Designing a nanobody against a MaoC-like dehydratase domain

The target is the N-terminal of MaoC-like dehydratase domain-containing protein from Sandarakinorhabdus.

Target sequence: MTPDDLAHWQGWCGKAEWREEVLHGPDVLRLAEALGWDAESLGWPPLGHLALFLPPPGPRGPDGHPARGGFFPPVSLPRRMFAGADYRFHRPLIAGMPAVQMRVLDQLTPKQGKSGPLLLGRVWVTIWQEGEKALEEVQTIVWRDDGPPVPLPVPASPPPIGDAVFTPDPVQLFLFSAATANGHRIHYDAPYASAVEFCPGLVVHGPLVAAQLLGLWERRHGPARQFSFRAQAPLFAGQPITLSAGEDGLAARRCDGTLAQTATAG

Starting nanobody, numbered sequentially along its chain: EVQLVESGGRLVRTGGSLRLSCAASGSIKNADVFGWFRQAPGKEREVVALIRLSKNSKWHADFVKGRFTISRDNAKNTVYLQMNSLKPEDTAVYYCAALRLGTDDDYWGQGTQVTVSS

Here is the predicted structure of the unmutated complex.
């Protein structure tokens, strides 16, 4: 990416997309199913808003993301990943009632990574309902070049120890993608994931894992006021993911012991 | 610290027009969102219109779309709500708010009464 390209892309910053909708409870229940969350007993799933305000229909790029040049600038780096998010929860969202979302690309920041140039995007999301701010989300999006092929992780001996383990399968990934309108092909298209993005298996969504970590915390402490997570390494369908909660925060470890995601809640 | 003062609320007839003003004091950042909210007696507060100061991006609730317009005068540090084709159901106290992103520190004005008569 060149200085002229970066200057051009800065023109996308600060423009807000606004959407109003009556919050549809059944959409949230579909997300709950994808998370393995017992909504009848426990209420809305952690990060239940991810099933709401889904992007409108439109053209898709070859990777299954929305075509570039719409909400996001036409970044020349081929790979786009969700790197993390920070949340403030001000009040619960209520199904059956109108809400308004503001979504804005707030900042683009070039960086130099280990494997080449990176472009970081900061997306700010705010939802209001009944005249009050209900939720804020600051997403970190990363655009990057292809990296080298990553081998499938080999299980560690002994396996990681934690408070919970789950093993997402391709059906769970499909349900989560459908519930969130996430068309990125690495989550469901094994030939594409292997041949084009060099993934050794279907990639588990960062927010899926984040919802599991927040759920672990909230079952012990009640509704969070804030939550932050960062993706650190990819996780793959069919492999166990170990979740832990402690005084130092929340973590997800993949089967080889690698720290794959960190989070905090409070 | 931001302080907000609304003005312009009064009695108007059905079909009339009115402009509300919200004068802001203190530092206003391009990332801030300003909004007009309203609350009728016995009803929940509702969002009427929002403006993000960066790029002058605006949103209007469906129940006022085509009738009300939020706007900003940067030189006067003032946000406006132009209200046209007023109806009795628009009767409410209207509040201006500065909605800071990433904090709990939203700032609210005292409100201005709008009454729409038959």
């Amino acid at each position: 990416m060149t200085p002229d390209d970066l200057a051009h892309w800065q023109g996308w910053c600060g423009k807000a997309e606004w959407r109003e909708e009556v919050l549809h409870g059944p959409d949230v229940l579909r997300l709950a199913e994808a998370l393995g969350w017992d909504a009848e007993s426990l209420g809305w799933p952690p990060l239940g808003h991810l099933a709401l305000f889904l992007p409108p229909p439109g053209p898709r790029g070859p990777d299954g993301h929305p075509a570039r040049g719409g909400f996001f600038p036409p970044v020349s780096l081929p790979r786009r990943m969700f790197a993390g998010a920070d949340y403030r929860f001000h009040r619960p969202l209520i199904a059956g009632m109108p809400a308004v979302q503001m979504r804005v690309l707030d900042q683009l920041t070039p960086k130099q990574g280990k494997s080449g140039p990176l472009l970081l995007g900061r997306v700010w999301v705010t939802i209001w309902q009944e005249g009050e701010k209900a939720l804020e989300e600051v997403q970190t999006i990363v655009w990057r070049d292809d990296g080298p092929p990553v081998p499938l992780p080999v299980p560690a001996s002994p396996p990681p120890i934690g408070d919970a383990v789950f093993t997402p399968d391709p059906v769970q990934l499909f349900l989560f993608s459908a519930a969130t309108a996430n068309g990125h092909r690495i989550h469901y298209d094994a030939p594409y994931a292997s041949a084009v993005e060099f993934c050794p298996g279907l990639v588990v969504h960062g927010p899926l894992v984040a919802a599991q970590l927040l759920g672990l915390w909230e079952r012990r402490h009640g509704p969070a006021r804030q939550f932050s997570f960062r993706a650190q390494a990819p996780l793959f369908a069919g492999q166990p993911i170990t979740l832990s909660a402690g005084e130092d925060g929340l973590a997800a470890r993949r089967c080889d012991g690698t720290l794959a995601q960190t989070a905090t809640a409070g | 610290e931001v302080q907000l003062v609304e003005s312009g609320g009064r009695l108007v007839r059905t079909g009339g027009s009115l402009r509300l003003s919200c004068a802001a004091s203190g530092s206003i950042k391009n990332a801030d969102v300003f909004g007009w909210f309203r609350q009728a007696p016995g009803k929940e507060r509702e969002v009427v219109a929002l403006i993000r100061l960066s790029k002058n991006s605006k949103w209007h609730a469906d129940f006022v779309k085509g009738r009300f317009t939020i706007s900003r005068d940067n030189a006067k540090n003032t946000v406006y709500l132009q209200m046209n084709s007023l109806k009795p159901e628009d009767t409410a106290v209207y509040y201006c708010a500065a909605l800071r992103l990433g904090t709990d520190d939203d700032y609210w004005g005292q409100g201005t009464q709008v009454t729409v008569s038959s």

All structures and binding outcomes here are computer predictions rather than measurements.

Round 1. Problem: What happens when the binder's CDR3 loop changes glycine 102 to phenylalanine? Solution: Predicted affinity rises, and this design becomes the reference. Glycine offers only backbone hydrogen bonds to the target's Arg88 and Glu136. Phenylalanine keeps them and also packs against target Asp86, Tyr87, Arg88, Glu136 and Val138, so the gain probably comes from covering strand surface that glycine leaves bare.

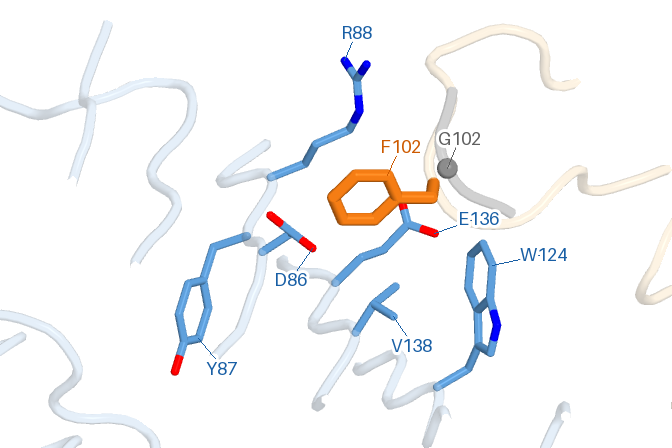
Glycine 102 to phenylalanine, with the old residue in gray, the new in orange, and target residues including Arg88, Glu136 and Val138 in blue. These views use one predicted model apiece and draw its polar contacts as dashes; the text follows the consensus of the predictions, so the two can differ.

Round 2. Problem: How does CDR2 respond to changing leucine 50 to tyrosine and lysine 55 to phenylalanine? Solution: Predicted binding is sharply reduced, and the reference stays. There, Leu50 rests against target Trp18 and Trp128, while Lys55 lies along the target loop at Gly11, Gly14 and Lys15. The variant cannot be placed reliably, so crowding by either new ring is only a guess.

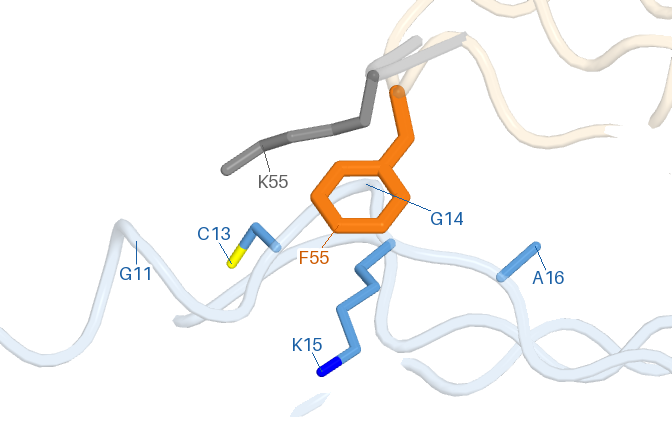
Lysine 55 to phenylalanine, overlaid on the reference pose near target Gly11, Gly14 and Lys15.

Round 3. Problem: What about changing the binder's tryptophan 59 to phenylalanine and its aspartate 106 to tryptophan? Solution: The calculation strongly disfavors the pair, which is dropped. In the reference, Trp59 covers target Trp18, Glu20 and Val100, and binder Asp106 forms a salt bridge with target Lys133. No dependable complex emerges, and the smaller ring, the lost charge or the added bulk could each be responsible.

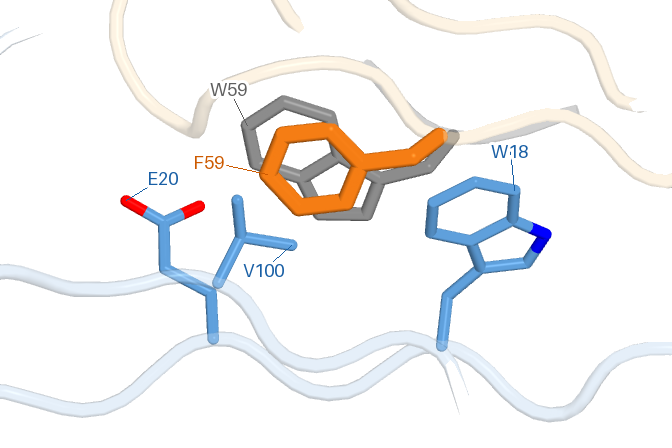
Tryptophan 59 to phenylalanine, overlaid on the reference pose beside target Trp18, Glu20 and Val100.

Round 4. Problem: What follows from changing the binder's phenylalanine 102 to serine? Solution: Predicted affinity falls steeply, so phenylalanine stays. Serine merely grazes target Trp124 and Glu136, giving up the ring's broad packing and the backbone hydrogen bonds to target Arg88 and Glu136. A small polar side chain seems unable to hold this part of CDR3 against the strands.

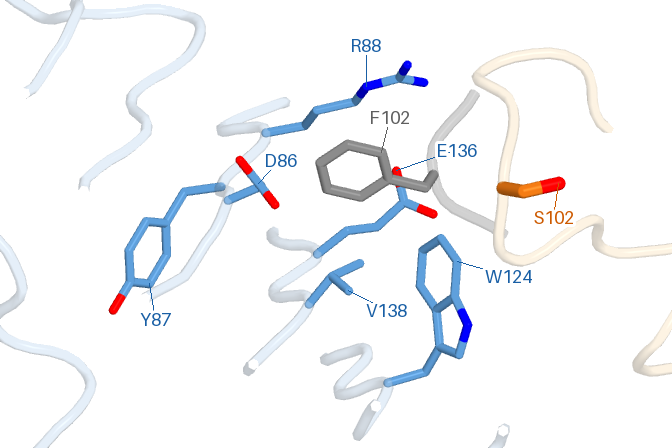
Phenylalanine 102 to serine, with target Arg88, Trp124, Glu136 and Val138.

Round 5. Problem: What if CDR2 changes serine 54 to arginine and lysine 55 to aspartate? Solution: The result is a better predicted binder and the new reference. Where serine only brushes target Gly14, Arg54 reaches target Asp106 to make a salt bridge. Asp55 stays against target Gly14 and hydrogen bonds to the backbone of Ala16 instead of Gly11. Elsewhere, binder Leu101 gains contact with target Trp128, while binder Val33 and Ser57 lose target Met102 and Ala16, respectively. The new charge pair plausibly helps, but the substitutions arrive together and share the credit.

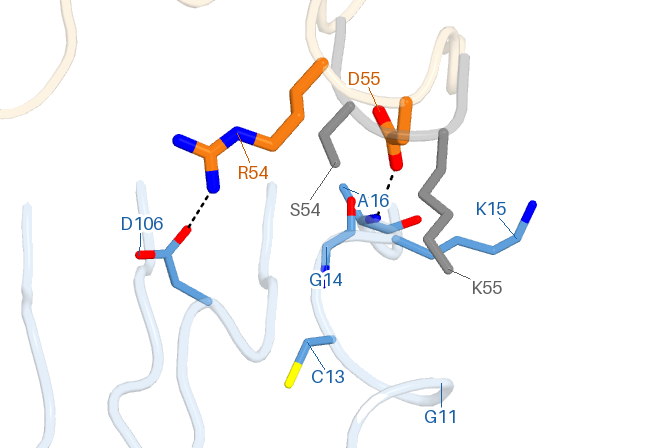
Serine 54 to arginine and lysine 55 to aspartate, with target Gly14, Ala16 and Asp106.

Round 6. Problem: How does the binder fare on changing arginine 52 to glutamate and leucine 101 to isoleucine? Solution: Predicted binding is essentially unchanged, and neither substitution is kept. Glu52 loses arginine's salt bridge to target Asp106 but packs against target Ala16 and Met102. Ile101 holds target Met102 and Trp124 while releasing Thr126 and Trp128. New contacts from binder Asp32, Val33 and Arg45 may compensate, and a positive charge at 52 appears dispensable.

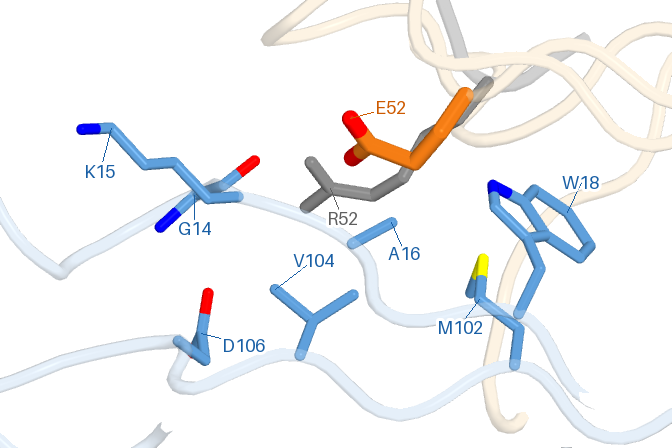
Arginine 52 to glutamate, with target Ala16, Met102, Val104 and Asp106.

Round 7. Problem: What comes of changing the binder's serine 57 to tyrosine and its aspartate 106 to glutamate? Solution: The pair is expected to hurt badly and is set aside. In the reference, Ser57 hydrogen bonds to target Trp18, and binder Asp106 pairs with target Lys133. Glutamate preserves the charge, which makes tyrosine's bulk a tempting explanation, but the variant has no trustworthy pose and either change could matter.

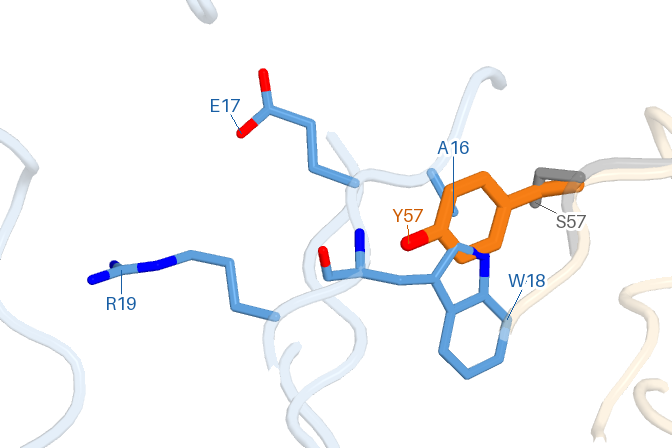
Serine 57 to tyrosine, overlaid on the reference pose near target Ala16 and Trp18.

Round 8. Problem: What is the effect of changing the binder's aspartate 55 to threonine? Solution: Predicted affinity falls, and aspartate remains. Threonine still touches target Gly14, but its hydrogen bond goes to that residue's backbone rather than Ala16's. Binder Arg52 loses its own bond to Gly14, and Leu101 leaves target Trp128. Aspartate may seat CDR2 better along this target loop.

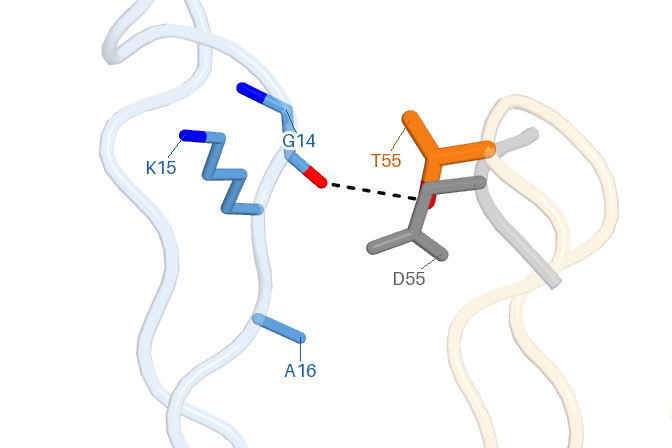
Aspartate 55 to threonine, with target Gly14, Lys15 and Ala16.

Round 9. Problem: What happens on changing the binder's phenylalanine 102 to isoleucine? Solution: This is a much poorer predicted binder, so the reference holds. Isoleucine contacts target Trp124 and Val138 and keeps the backbone bond to Glu136, but loses the stretch from Asp86 to Arg88. Hydrophobicity alone seems insufficient, as the short, branched side chain lacks the reach of a flat ring.

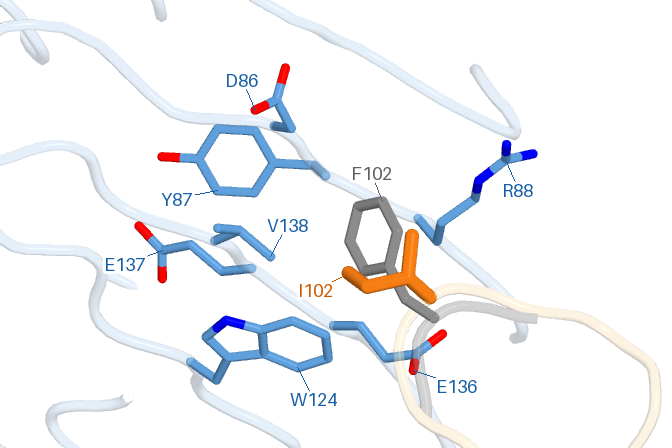
Phenylalanine 102 to isoleucine, with target Asp86, Arg88, Trp124 and Val138.

Round 10. Problem: How does changing the binder's arginine 52 to tyrosine turn out? Solution: Predicted binding is improved, and Tyr52 joins the reference. The salt bridge to target Asp106 and the hydrogen bond to Gly14 disappear, while the ring lies across target Gly14, Ala16, Met102 and Val104. This largely nonpolar patch probably suits an aromatic group, especially with binder Arg54 already pairing with target Asp106. Binder Val33 also regains target Met102, and binder Arg45 adds a backbone hydrogen bond to target Gly131.

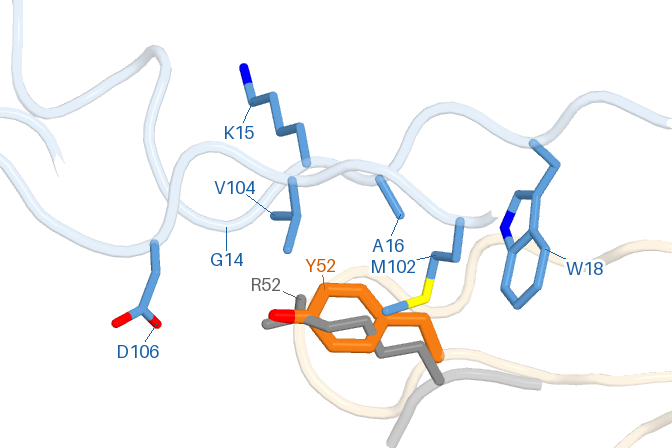
Arginine 52 to tyrosine, with target Gly14, Ala16, Met102, Val104 and Asp106.

Round 11. Problem: What if the binder changes serine 57 to aspartate and phenylalanine 102 to tyrosine? Solution: Predicted affinity falls a long way, and both are discarded. Asp57 loses serine's hydrogen bond to target Trp18. Tyr102 gains one to the backbone of target Glu137, but gives up packing with Asp86 and Tyr87 and the backbone bond to Arg88. The hydroxyl may shift the ring, though its effect cannot be separated from that of Asp57.

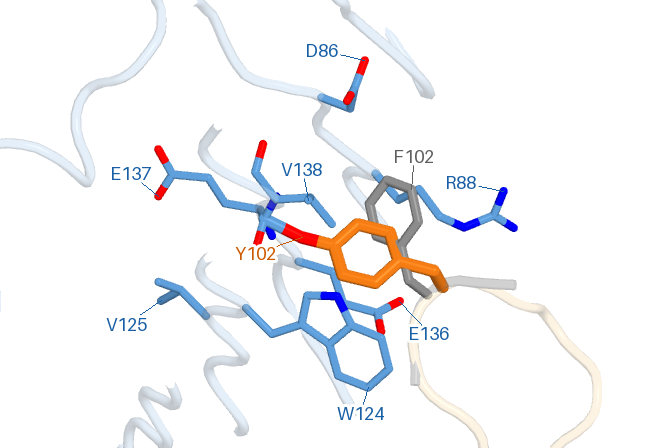
Phenylalanine 102 to tyrosine, with target Asp86, Arg88, Glu136 and Glu137.

Round 12. Problem: What does changing the binder's leucine 50 to aspartate do? Solution: It is heavily disfavored by the calculation, and leucine is retained. Leu50 nestles against target Trp18 and Trp128, whereas the variant finds no convincing binding position. A likely reason is that aspartate removes hydrophobic packing and puts a charge where shedding water is costly.

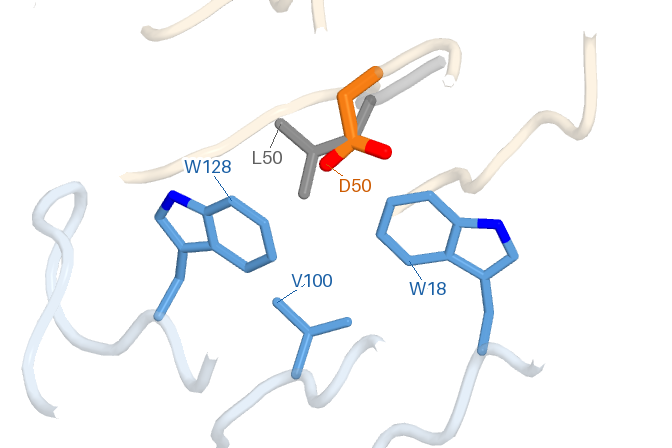
Leucine 50 to aspartate, overlaid on the reference pose beside target Trp18, Val100 and Trp128.

Round 13. Problem: What about changing the binder's arginine 54 to serine and its aspartate 106 to asparagine? Solution: Predicted binding is greatly reduced, leaving the reference as it is. Each substitution removes a charge used in a salt bridge, binder Arg54's with target Asp106 and binder Asp106's with target Lys133. At least one pairing probably matters, but the modelled complex is too uncertain to say which.

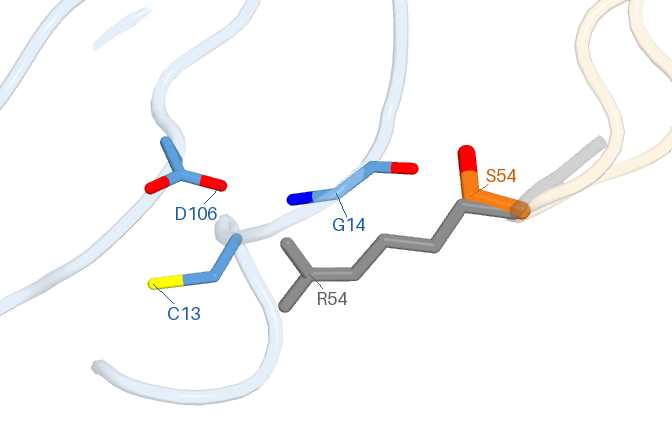
Arginine 54 to serine, overlaid on the reference pose near target Cys13, Gly14 and Asp106.

Round 14. Problem: What results from changing isoleucine 28 to leucine in CDR1? Solution: Predicted affinity stays about level, and the substitution is not carried forward. Neither side chain makes lasting contact with the target, which fits a neutral result. Binder Asp62 stops packing against target Glu20 at no evident cost.

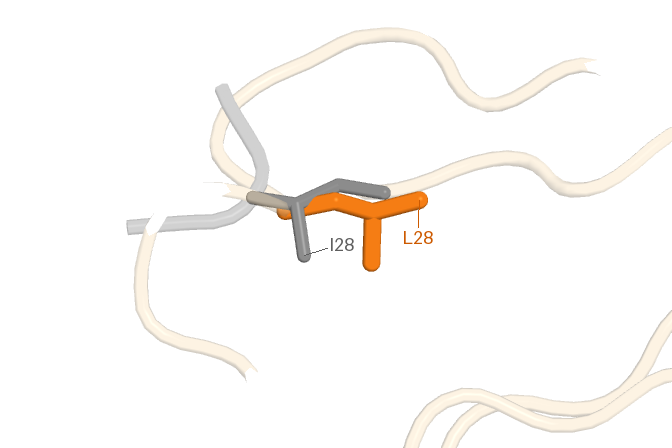
Isoleucine 28 to leucine, with no target residue near enough to draw.

Round 15. Problem: How does the binder respond to changing arginine 54 to threonine and leucine 99 to arginine? Solution: The combination is expected to hurt severely and is not adopted. Threonine cannot reproduce the salt bridge to target Asp106, and Arg99 brings a charge to where leucine leans on target Trp128. Either could be damaging, and no reliable structure distinguishes them.

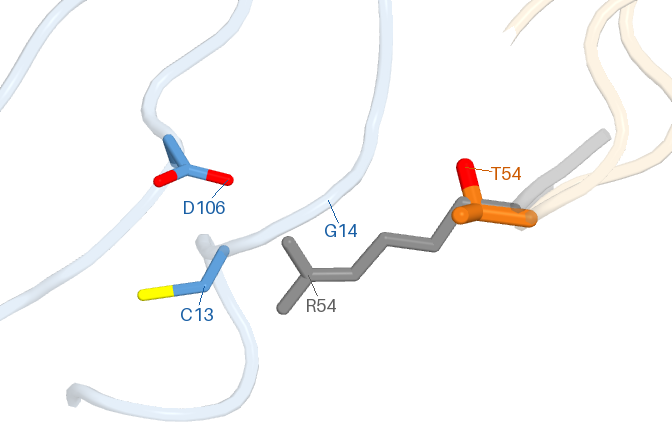
Arginine 54 to threonine, overlaid on the reference pose near target Cys13, Gly14 and Asp106.

Round 16. Problem: What happens when CDR3 changes threonine 103 to aspartate? Solution: Predicted binding is about the same, so threonine stays. Thr103 only skims target Arg88. Asp103 makes a backbone hydrogen bond to target Lys133, while binder Phe102 loses contact with target Glu137. These small shifts may cancel.

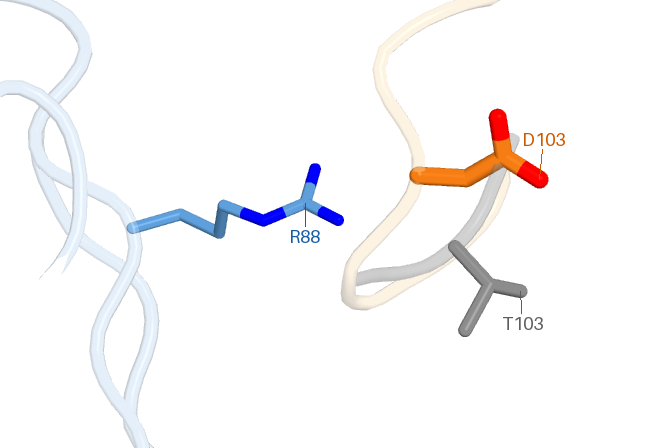
Threonine 103 to aspartate, with target Arg88.

The best design overall is the reference from round 10, a far better predicted binder than the start. It combines glycine 102 to phenylalanine, serine 54 to arginine, lysine 55 to aspartate and arginine 52 to tyrosine.

Final nanobody: EVQLVESGGRLVRTGGSLRLSCAASGSIKNADVFGWFRQAPGKEREVVALIYLRDNSKWHADFVKGRFTISRDNAKNTVYLQMNSLKPEDTAVYYCAALRLFTDDDYWGQGTQVTVSS

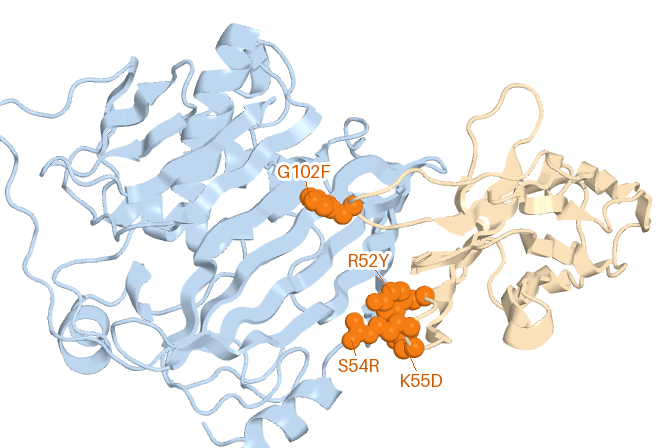
The final complex, with the target in pale blue, the binder in pale orange and side chains that differ from the start as orange spheres.

Against this target, the predictions favor aromatic rings at two binder positions. Phe102 spans the target strands around Arg88 and Val138 while keeping its backbone hydrogen bonds, and it outperforms glycine, serine and isoleucine. Tyr52 covers the patch at target Met102 and Val104. Around target Trp18 and Trp128, the favored design keeps hydrophobic side chains at binder Val33, Leu50, Trp59, Leu99 and Leu101, although only Leu50 is tested alone.

The favored polar contacts pair binder Arg54 with target Asp106 and binder Asp106 with target Lys133. Short hydrogen-bonding side chains, binder Asp55 and Ser57, meet the target's Ala16 backbone and Trp18. Support for binder positions 54, 57 and 106 comes only from paired substitutions, so it is less certain.

The predictions argue against a negative charge at binder position 50, a small or branched residue at 102 and threonine at 55. More tentatively, they discourage removing the salt bridges at 54 and 106 or adding bulky rings at 50, 55 and 57.